Engineer: The target is pyrophosphatase: MSEIEDGVAAVSDIYARRFEIERDSGWYLAKLTEELGELTAADLKCAGKGRPNGKSAENLKRALADEAADLFAHLLLFCRDREIDLQEAVRDKWLSYLSAAEQAD

The starting nanobody, numbered sequentially along its chain, is: EVQLVESGGGVVQPGGSLRLSCAASGFFIGLSPLYWYRQAAGIERELIASITNSGRTKYVDSVKGRFTISRDNSENTMYLQMNSLRAEDTGLYYCAAPKPGSRALVNEDYGYWGQGTLVTVSS

Computed backbone of the complex, before any changes:
């Protein structure tokens, strides 16, 4: 996970430098909304409710996975910008419930 | 789906003015740098103006002082105001934006392009 987080951040830095993108706190938040919209559109195409544009079902599924990767990458960037340890947050909020629910004797 | 659609091209006399528009859908232009390119017959496309997501602009020397790039984030639209037009400004004008992600880094293509709007400067 940290290898992916660091790699995504490095790619984002290169991309922002190349295209002169200013990434303030609002930018990271707004990118999540944009990428969620793209994911939604890709999912509708897989369900046959959008325009497939001649793509095969396998190509549509690959596009869906690409959009999921984009959204996840931007969530990692947002958390990095806000100094959120996402893995720890998920562990504390979600996985601790699993441990509590399994405590029985 | 991302789309860029140019409009506002036409025929004008030398010294005239035109305002081109680039309407975007499928992404927020306020998050992205944006570019105007032009292509004269038999010549490759050339970058003529750019604007960053913070509003900083750049121009090639041949249009500096005559052309103004701008954008209206609330209308999700970029503009090119072209004044003091010359015969050499004749061509097909395109707007462009970079695709998100690492693919734009290995491909010098910006990724998203309009279909172009024709500007003809003739007497």
């Amino acid at each position: 996970m940290s290898e992916i987080e660091d790699g995504v951040a490095a790619v984002s830095d290169i991309y922002a430098r190349r295209f002169e993108i200013e990434r303030d706190s609002g930018w990271y938040l707004a990118k999540l909304t944009e990428e969620l919209g793209e994911l939604t559109a890709a999912d509708l195409k897989c369900a046959g409710k959008g325009r497939p544009n001649g793509k095969s079902a396998e190509n549509l599924k690959r596009a869906l996975a690409d959009e999921a990767a984009d959204l996840f990458a931007h969530l990692l960037l947002f958390c990095r910008d806000r100094e959120i340890d996402l893995q720890e947050a998920v562990r504390d909020k979600w996985l601790s419930y699993l441990s509590a629910a399994e405590q029985a004797d | 789906e991302v789309q860029l659609v140019e409009s506002g091209g036409g025929v004008v006399q030398p010294g005239g003015s035109l305002r081109l528009s680039c309407a975007a859908s499928g992404f927020f232009i306020g998050l992205s740098p944006l570019y105007w390119y032009r292509q004269a017959a038999g010549i490759e496309r050339e970058l003529i103006a750019s604007i960053t997501n913070s509003g900083r602009t750049k121009y090639v020397d041949s249009v500096k002082g005559r052309f103004t790039i701008s954008r209206d984030n609330s209308e999700n639209t970029m503009y090119l105001q072209m004044n003091s037009l010359r015969a050499e400004d004749t061509g097909l004008y395109y707007c462009a934006a970079p695709k998100p992600g690492s693919r734009a880094l290995v491909n010098e293509d910006y990724g998203y392009w309009g279909q172009g709007t024709l500007v003809t400067v003739s007497s």

Analyst: All structures and binding changes here are a model's predictions, not measurements.

Engineer: The binder's A104, in CDR3, rests against target Y15 and F19. What does A104->Y do?

Analyst: Predicted binding is about the same, so the starting design remains the template. The tyrosine finds no steady partner, though new contacts elsewhere may compensate.

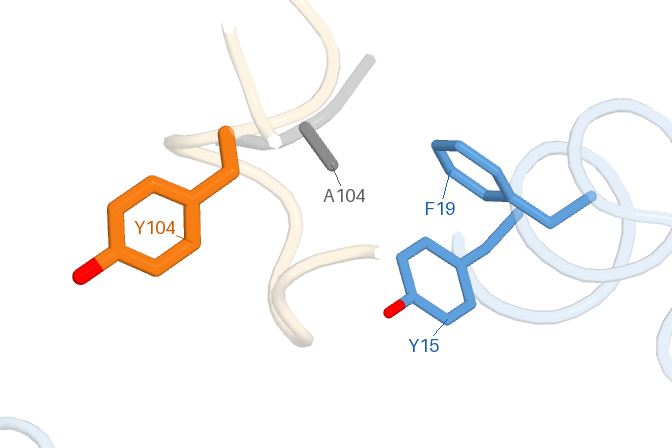
A104->Y with target Y15 and F19, showing the old side chain in gray, the new in orange and target residues in blue. Each close-up shows one of several predicted models, with close polar atoms joined by dashes; a bond that most other predictions lack is treated as absent in the text.

Engineer: And S102->P, where the CDR3 serine only grazes target V11?

Analyst: The modelled interface improves, and this mutant becomes the template. Proline settles against V11, while binder P98 and P100 reach target Y15 and D70, respectively. It probably adds nonpolar contact and steadies the loop.

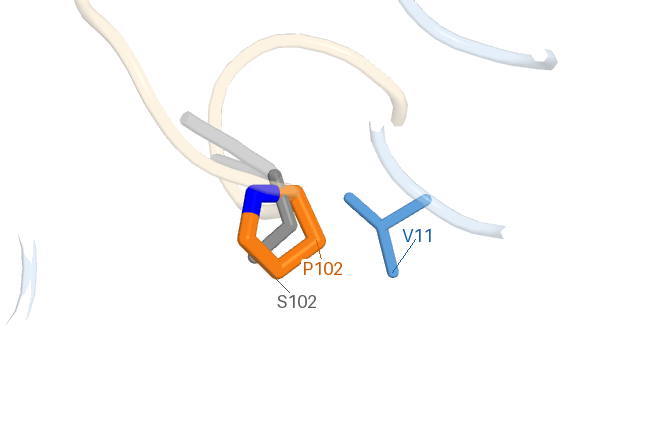
S102->P with target V11.

Engineer: P98 in CDR3 now lies against target Y15 and F19. What about P98->W?

Analyst: That is predicted to destabilize the complex. Tryptophan keeps both partners, but binder E1 loses its salt bridge to target K45, and binder F28 leaves target E34. The large ring may fit awkwardly.

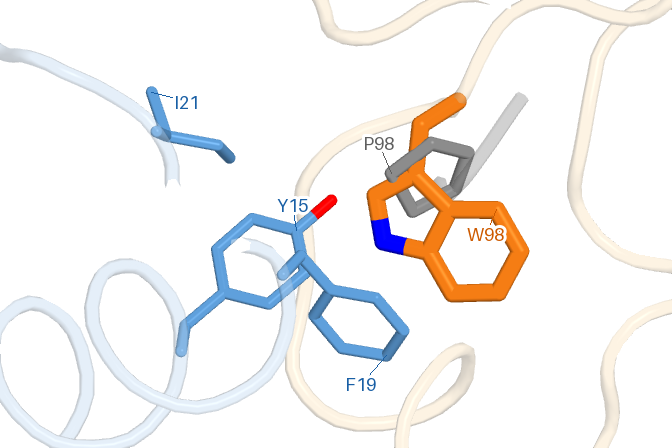
P98->W with target Y15, F19 and I21.

Engineer: Next door, K99 hydrogen-bonds through its backbone to target Y15. How does K99->F fare?

Analyst: It comes out level and is not kept. The bond survives, as expected for one that needs no particular side chain.

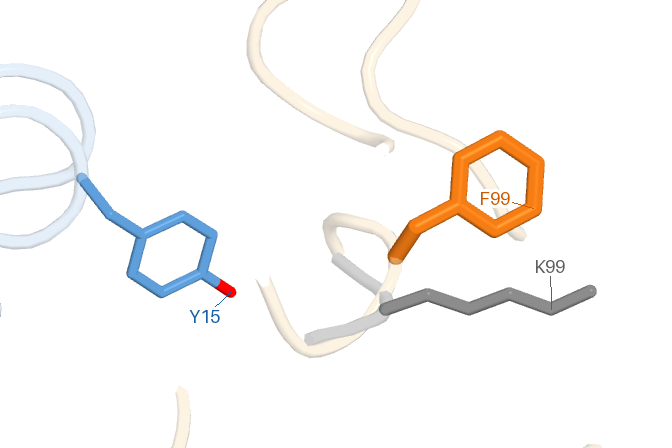
K99->F with target Y15.

Engineer: Take K58->L + P102->S + N107->D. K58 in CDR2 forms a salt bridge with target E20, P102 touches target V11, and N107 in CDR3 has no regular partner.

Analyst: This mutant is far less likely to bind, by the model, which cannot place it reliably. Removing both the charge and the proline is a plausible cause, but the swaps' shares are unknown.

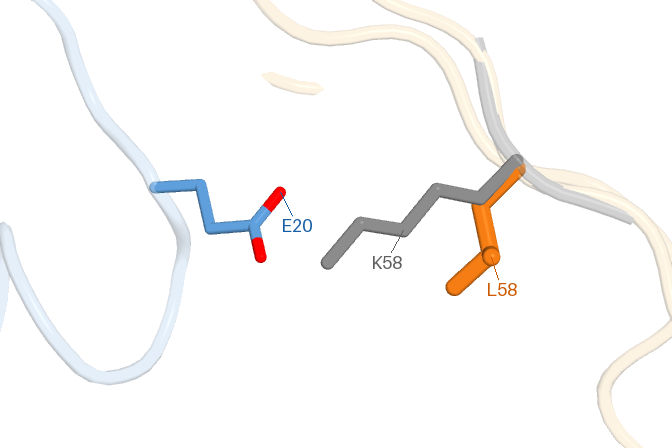
K58->L with target E20, the mutant overlaid on the earlier pose.

Engineer: What if the proline against target V11 becomes leucine, P102->L?

Analyst: The modelled interface deteriorates. Leucine still touches V11, but binder P98 and P100 lose their recently gained contacts, and binder L105 loses its backbone bond to target R18. This suggests proline contributes loop shape as well as nonpolar surface.

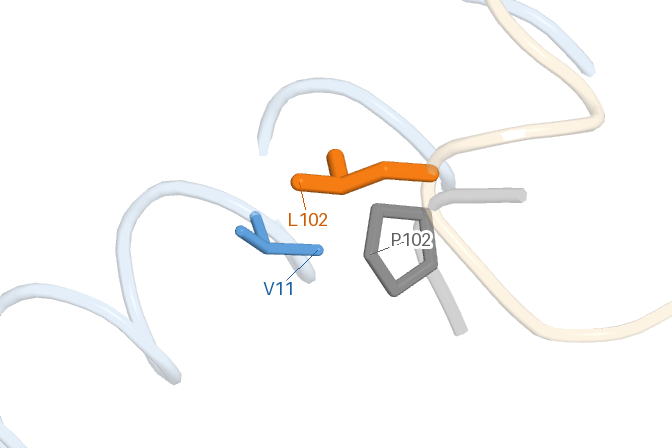
P102->L with target V11.

Engineer: Consider K58->N + P98->L + G111->A. K58 pairs with target E20, P98 meets target Y15 and F19, and G111 in CDR3 has no lasting contact.

Analyst: It comes out behind in the prediction. L98 keeps both partners and A111 gains none, while N58 hardly reaches E20. The lost salt bridge is a suspect, though it is not tested alone.

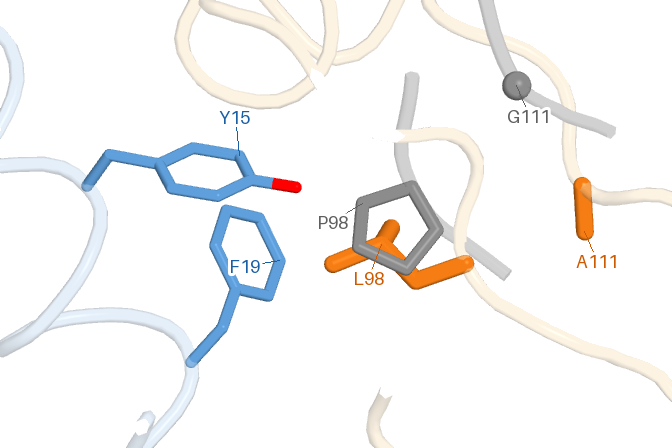
P98->L + G111->A with target Y15 and F19.

Engineer: And P98->L by itself, at that contact with target Y15 and F19?

Analyst: Predicted binding hardly moves, and the template stays. Leucine touches only F19, and binder K99 gains a salt bridge to target E67. Binder E1 and F28 lose the same contacts as with tryptophan, so those losses alone cannot explain that mutant's decline.

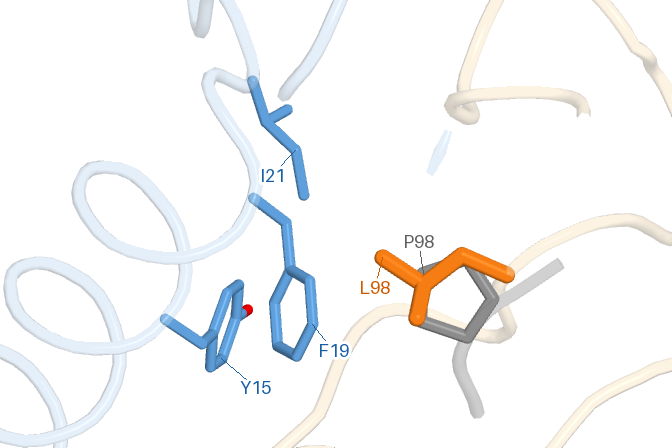
P98->L with target Y15, F19 and I21.

Engineer: S54 in CDR2 sits against target E22. What comes of S54->Y?

Analyst: The prediction is essentially unchanged, so serine stays. Tyrosine keeps the contact and adds a hydrogen bond to target D24, which may gain little over bonding to water.

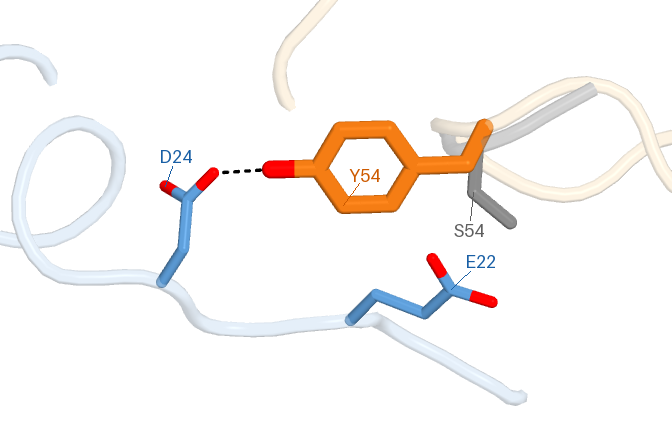
S54->Y with target E22 and D24.

Engineer: F28 in CDR1 leans on target E34 and bonds to it through the backbone. What about F28->L?

Analyst: It is about as likely to bind, by the model, and is not adopted. The packing goes but the backbone bond remains, so the ring seems dispensable.

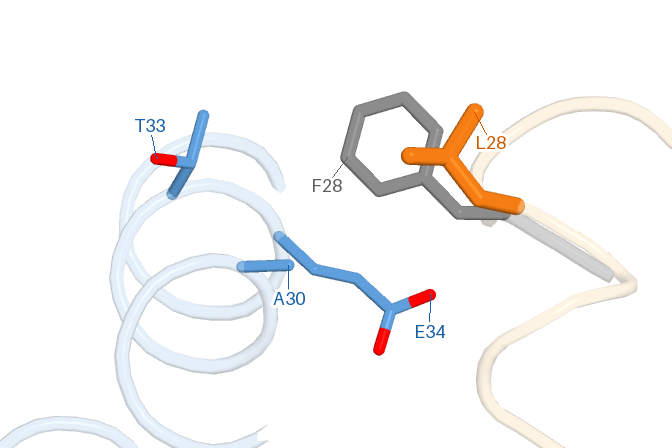
F28->L with target A30, T33 and E34.

Engineer: How about P98->L + P100->I + N107->D, all in CDR3? P98 touches target Y15 and F19, P100 touches target D70, and N107 has no steady partner.

Analyst: Together they are predicted to boost binding, and all three enter the template. I100 nestles against target Y15, I21 and W27, L98 holds F19, and D107 stays unengaged. A branched nonpolar side chain suits that hydrophobic patch, but no mutant isolates its contribution.

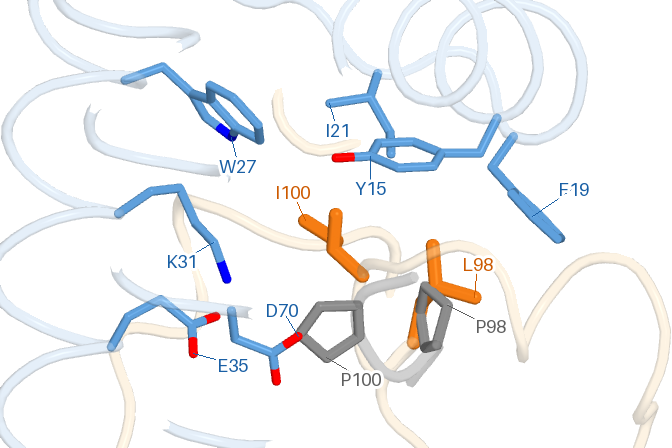
P100->I + P98->L with target Y15, F19, I21, W27, K31, E35 and D70.

Engineer: L105 in CDR3 lies along a target helix at I14, Y15 and R18. What does L105->N do?

Analyst: The modelled interface deteriorates sharply. Asparagine holds none of those contacts, and binder A104 slips off target F19. A polar amide is probably a poor match for this largely nonpolar surface.

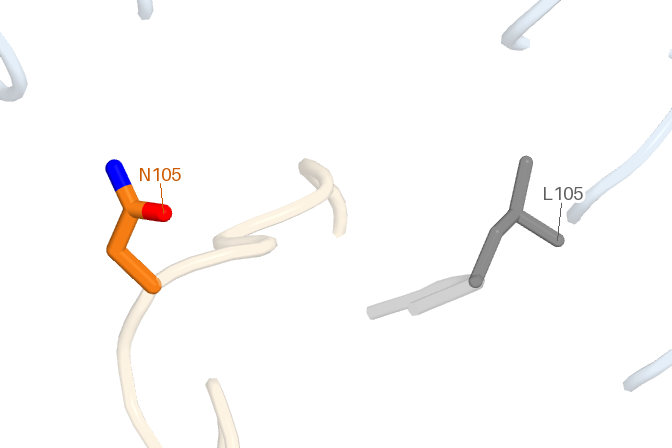
L105->N, with the old binder overlaid on the new pose.

Engineer: Back at the serine against target E22, how does S54->G do?

Analyst: It ties with the template in the prediction and is set aside. Glycine scarcely reaches E22, but binder R56 gains a salt bridge there, perhaps compensating.

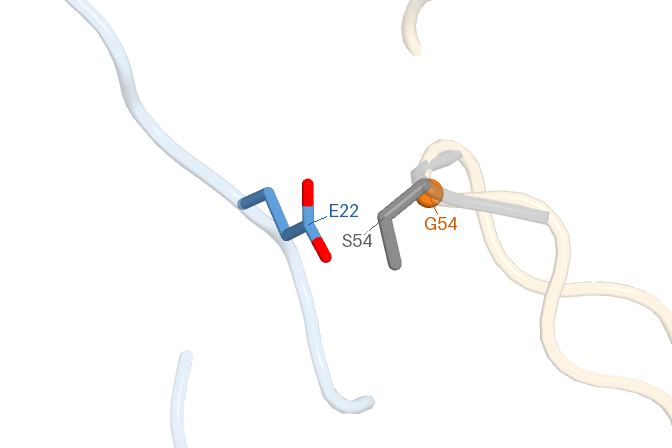
S54->G with target E22.

Engineer: G101 in CDR3 just brushes target Y15. What about G101->L?

Analyst: That is predicted to diminish binding greatly. Leucine takes over target V11 from binder P102, while binder A104 loses target F19 and binder L105 loses target I14. Despite new contacts elsewhere, the added side chain seems to disturb the loop's fit.

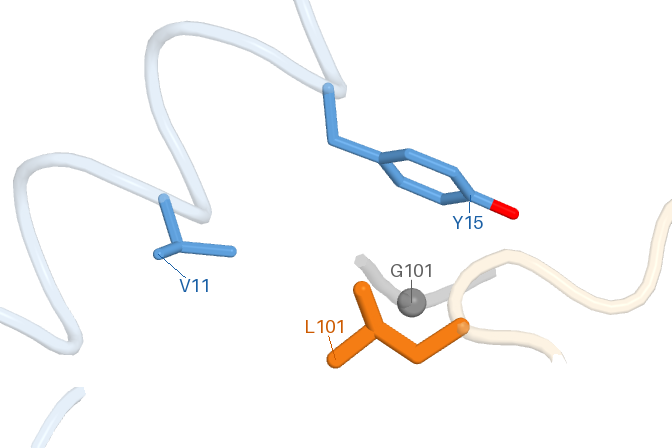
G101->L with target V11 and Y15.

Engineer: And G111->N, where the glycine has no steady target contact?

Analyst: It comes out ahead in the prediction and becomes the template. Asparagine has no steady partner either, so the contacts do not explain the gain.

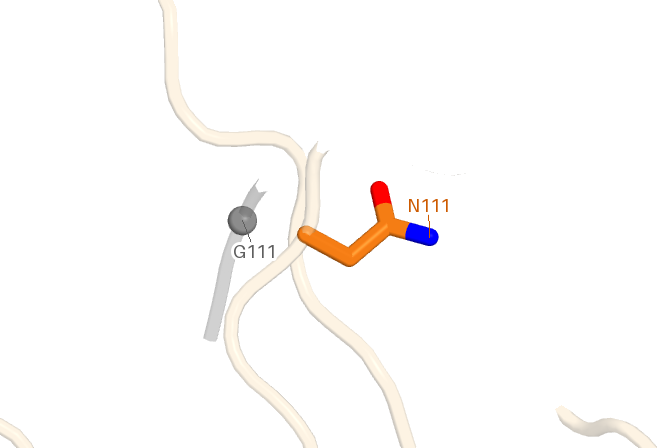
G111->N in the binder.

Engineer: What of R56->Y + A104->Y + L105->W? R56 in CDR2 forms a salt bridge with target E20, A104 touches target F19, and L105 covers target I14, Y15 and R18.

Analyst: The combination is predicted to destabilize the complex severely. Neither tyrosine holds a contact, W105 trades R18 for F19, and binder I100 loses target I21. Lost charge pairing and crowding could both contribute.

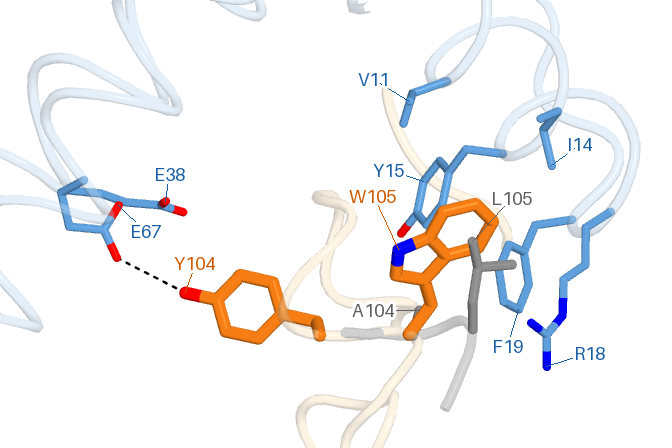
L105->W + A104->Y with target V11, I14, Y15, R18, F19, E38 and E67, the old binder overlaid on the new pose.

Engineer: G26 in CDR1 lightly touches target E38. What happens with G26->K?

Analyst: The modelled interface is no better or worse, so the template stands. Despite its opposite charge, lysine forms no lasting pair with E38.

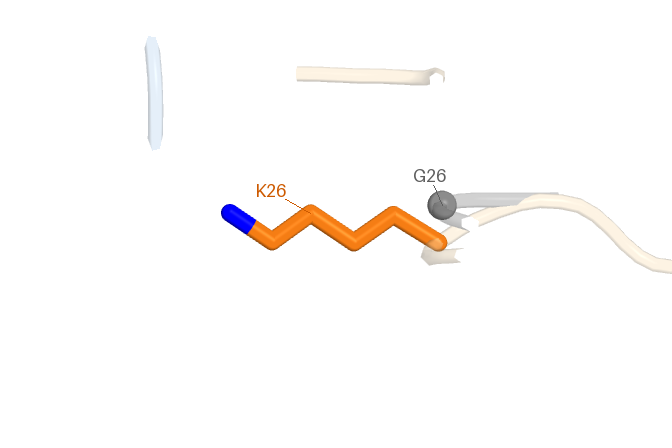
G26->K in the binder.

Engineer: Which design is best overall?

Analyst: The one carrying P98->L + P100->I + S102->P + N107->D + G111->N. It comes out far ahead of the start in the prediction, with moderate confidence in its interface: EVQLVESGGGVVQPGGSLRLSCAASGFFIGLSPLYWYRQAAGIERELIASITNSGRTKYVDSVKGRFTISRDNSENTMYLQMNSLRAEDTGLYYCAALKIGPRALVDEDYNYWGQGTLVTVSS

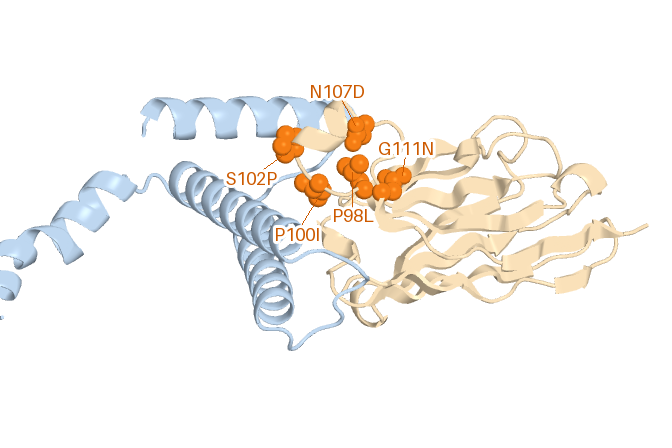
The final complex, with the target pale blue, the binder pale orange and the changed side chains as orange spheres.

Engineer: So what does this target want from a binder?

Analyst: The predictions favor moderately sized nonpolar side chains in CDR3: I100 against target Y15, I21 and W27, L105 along target I14, Y15 and R18, and L98 and A104 on target F19. Loop shape also appears to matter, favoring binder G101 and the P102 that meets target V11. Binder N111 is favored for reasons unknown.

Around that core, binder L31 rests on target W27, A30 and K31, binder P33 and N53 meet the target loop at I21, and the backbone of binder F28 bonds to target E34. Positive binder R56 and K58 pair with target E20 and look worth keeping, though they are only changed alongside other swaps.

The predictions argue against a polar residue at binder position 105, bulk at 101, tryptophan at 98 and replacing P102. The swaps tried at 26, 28, 54 and 99 make little predicted difference.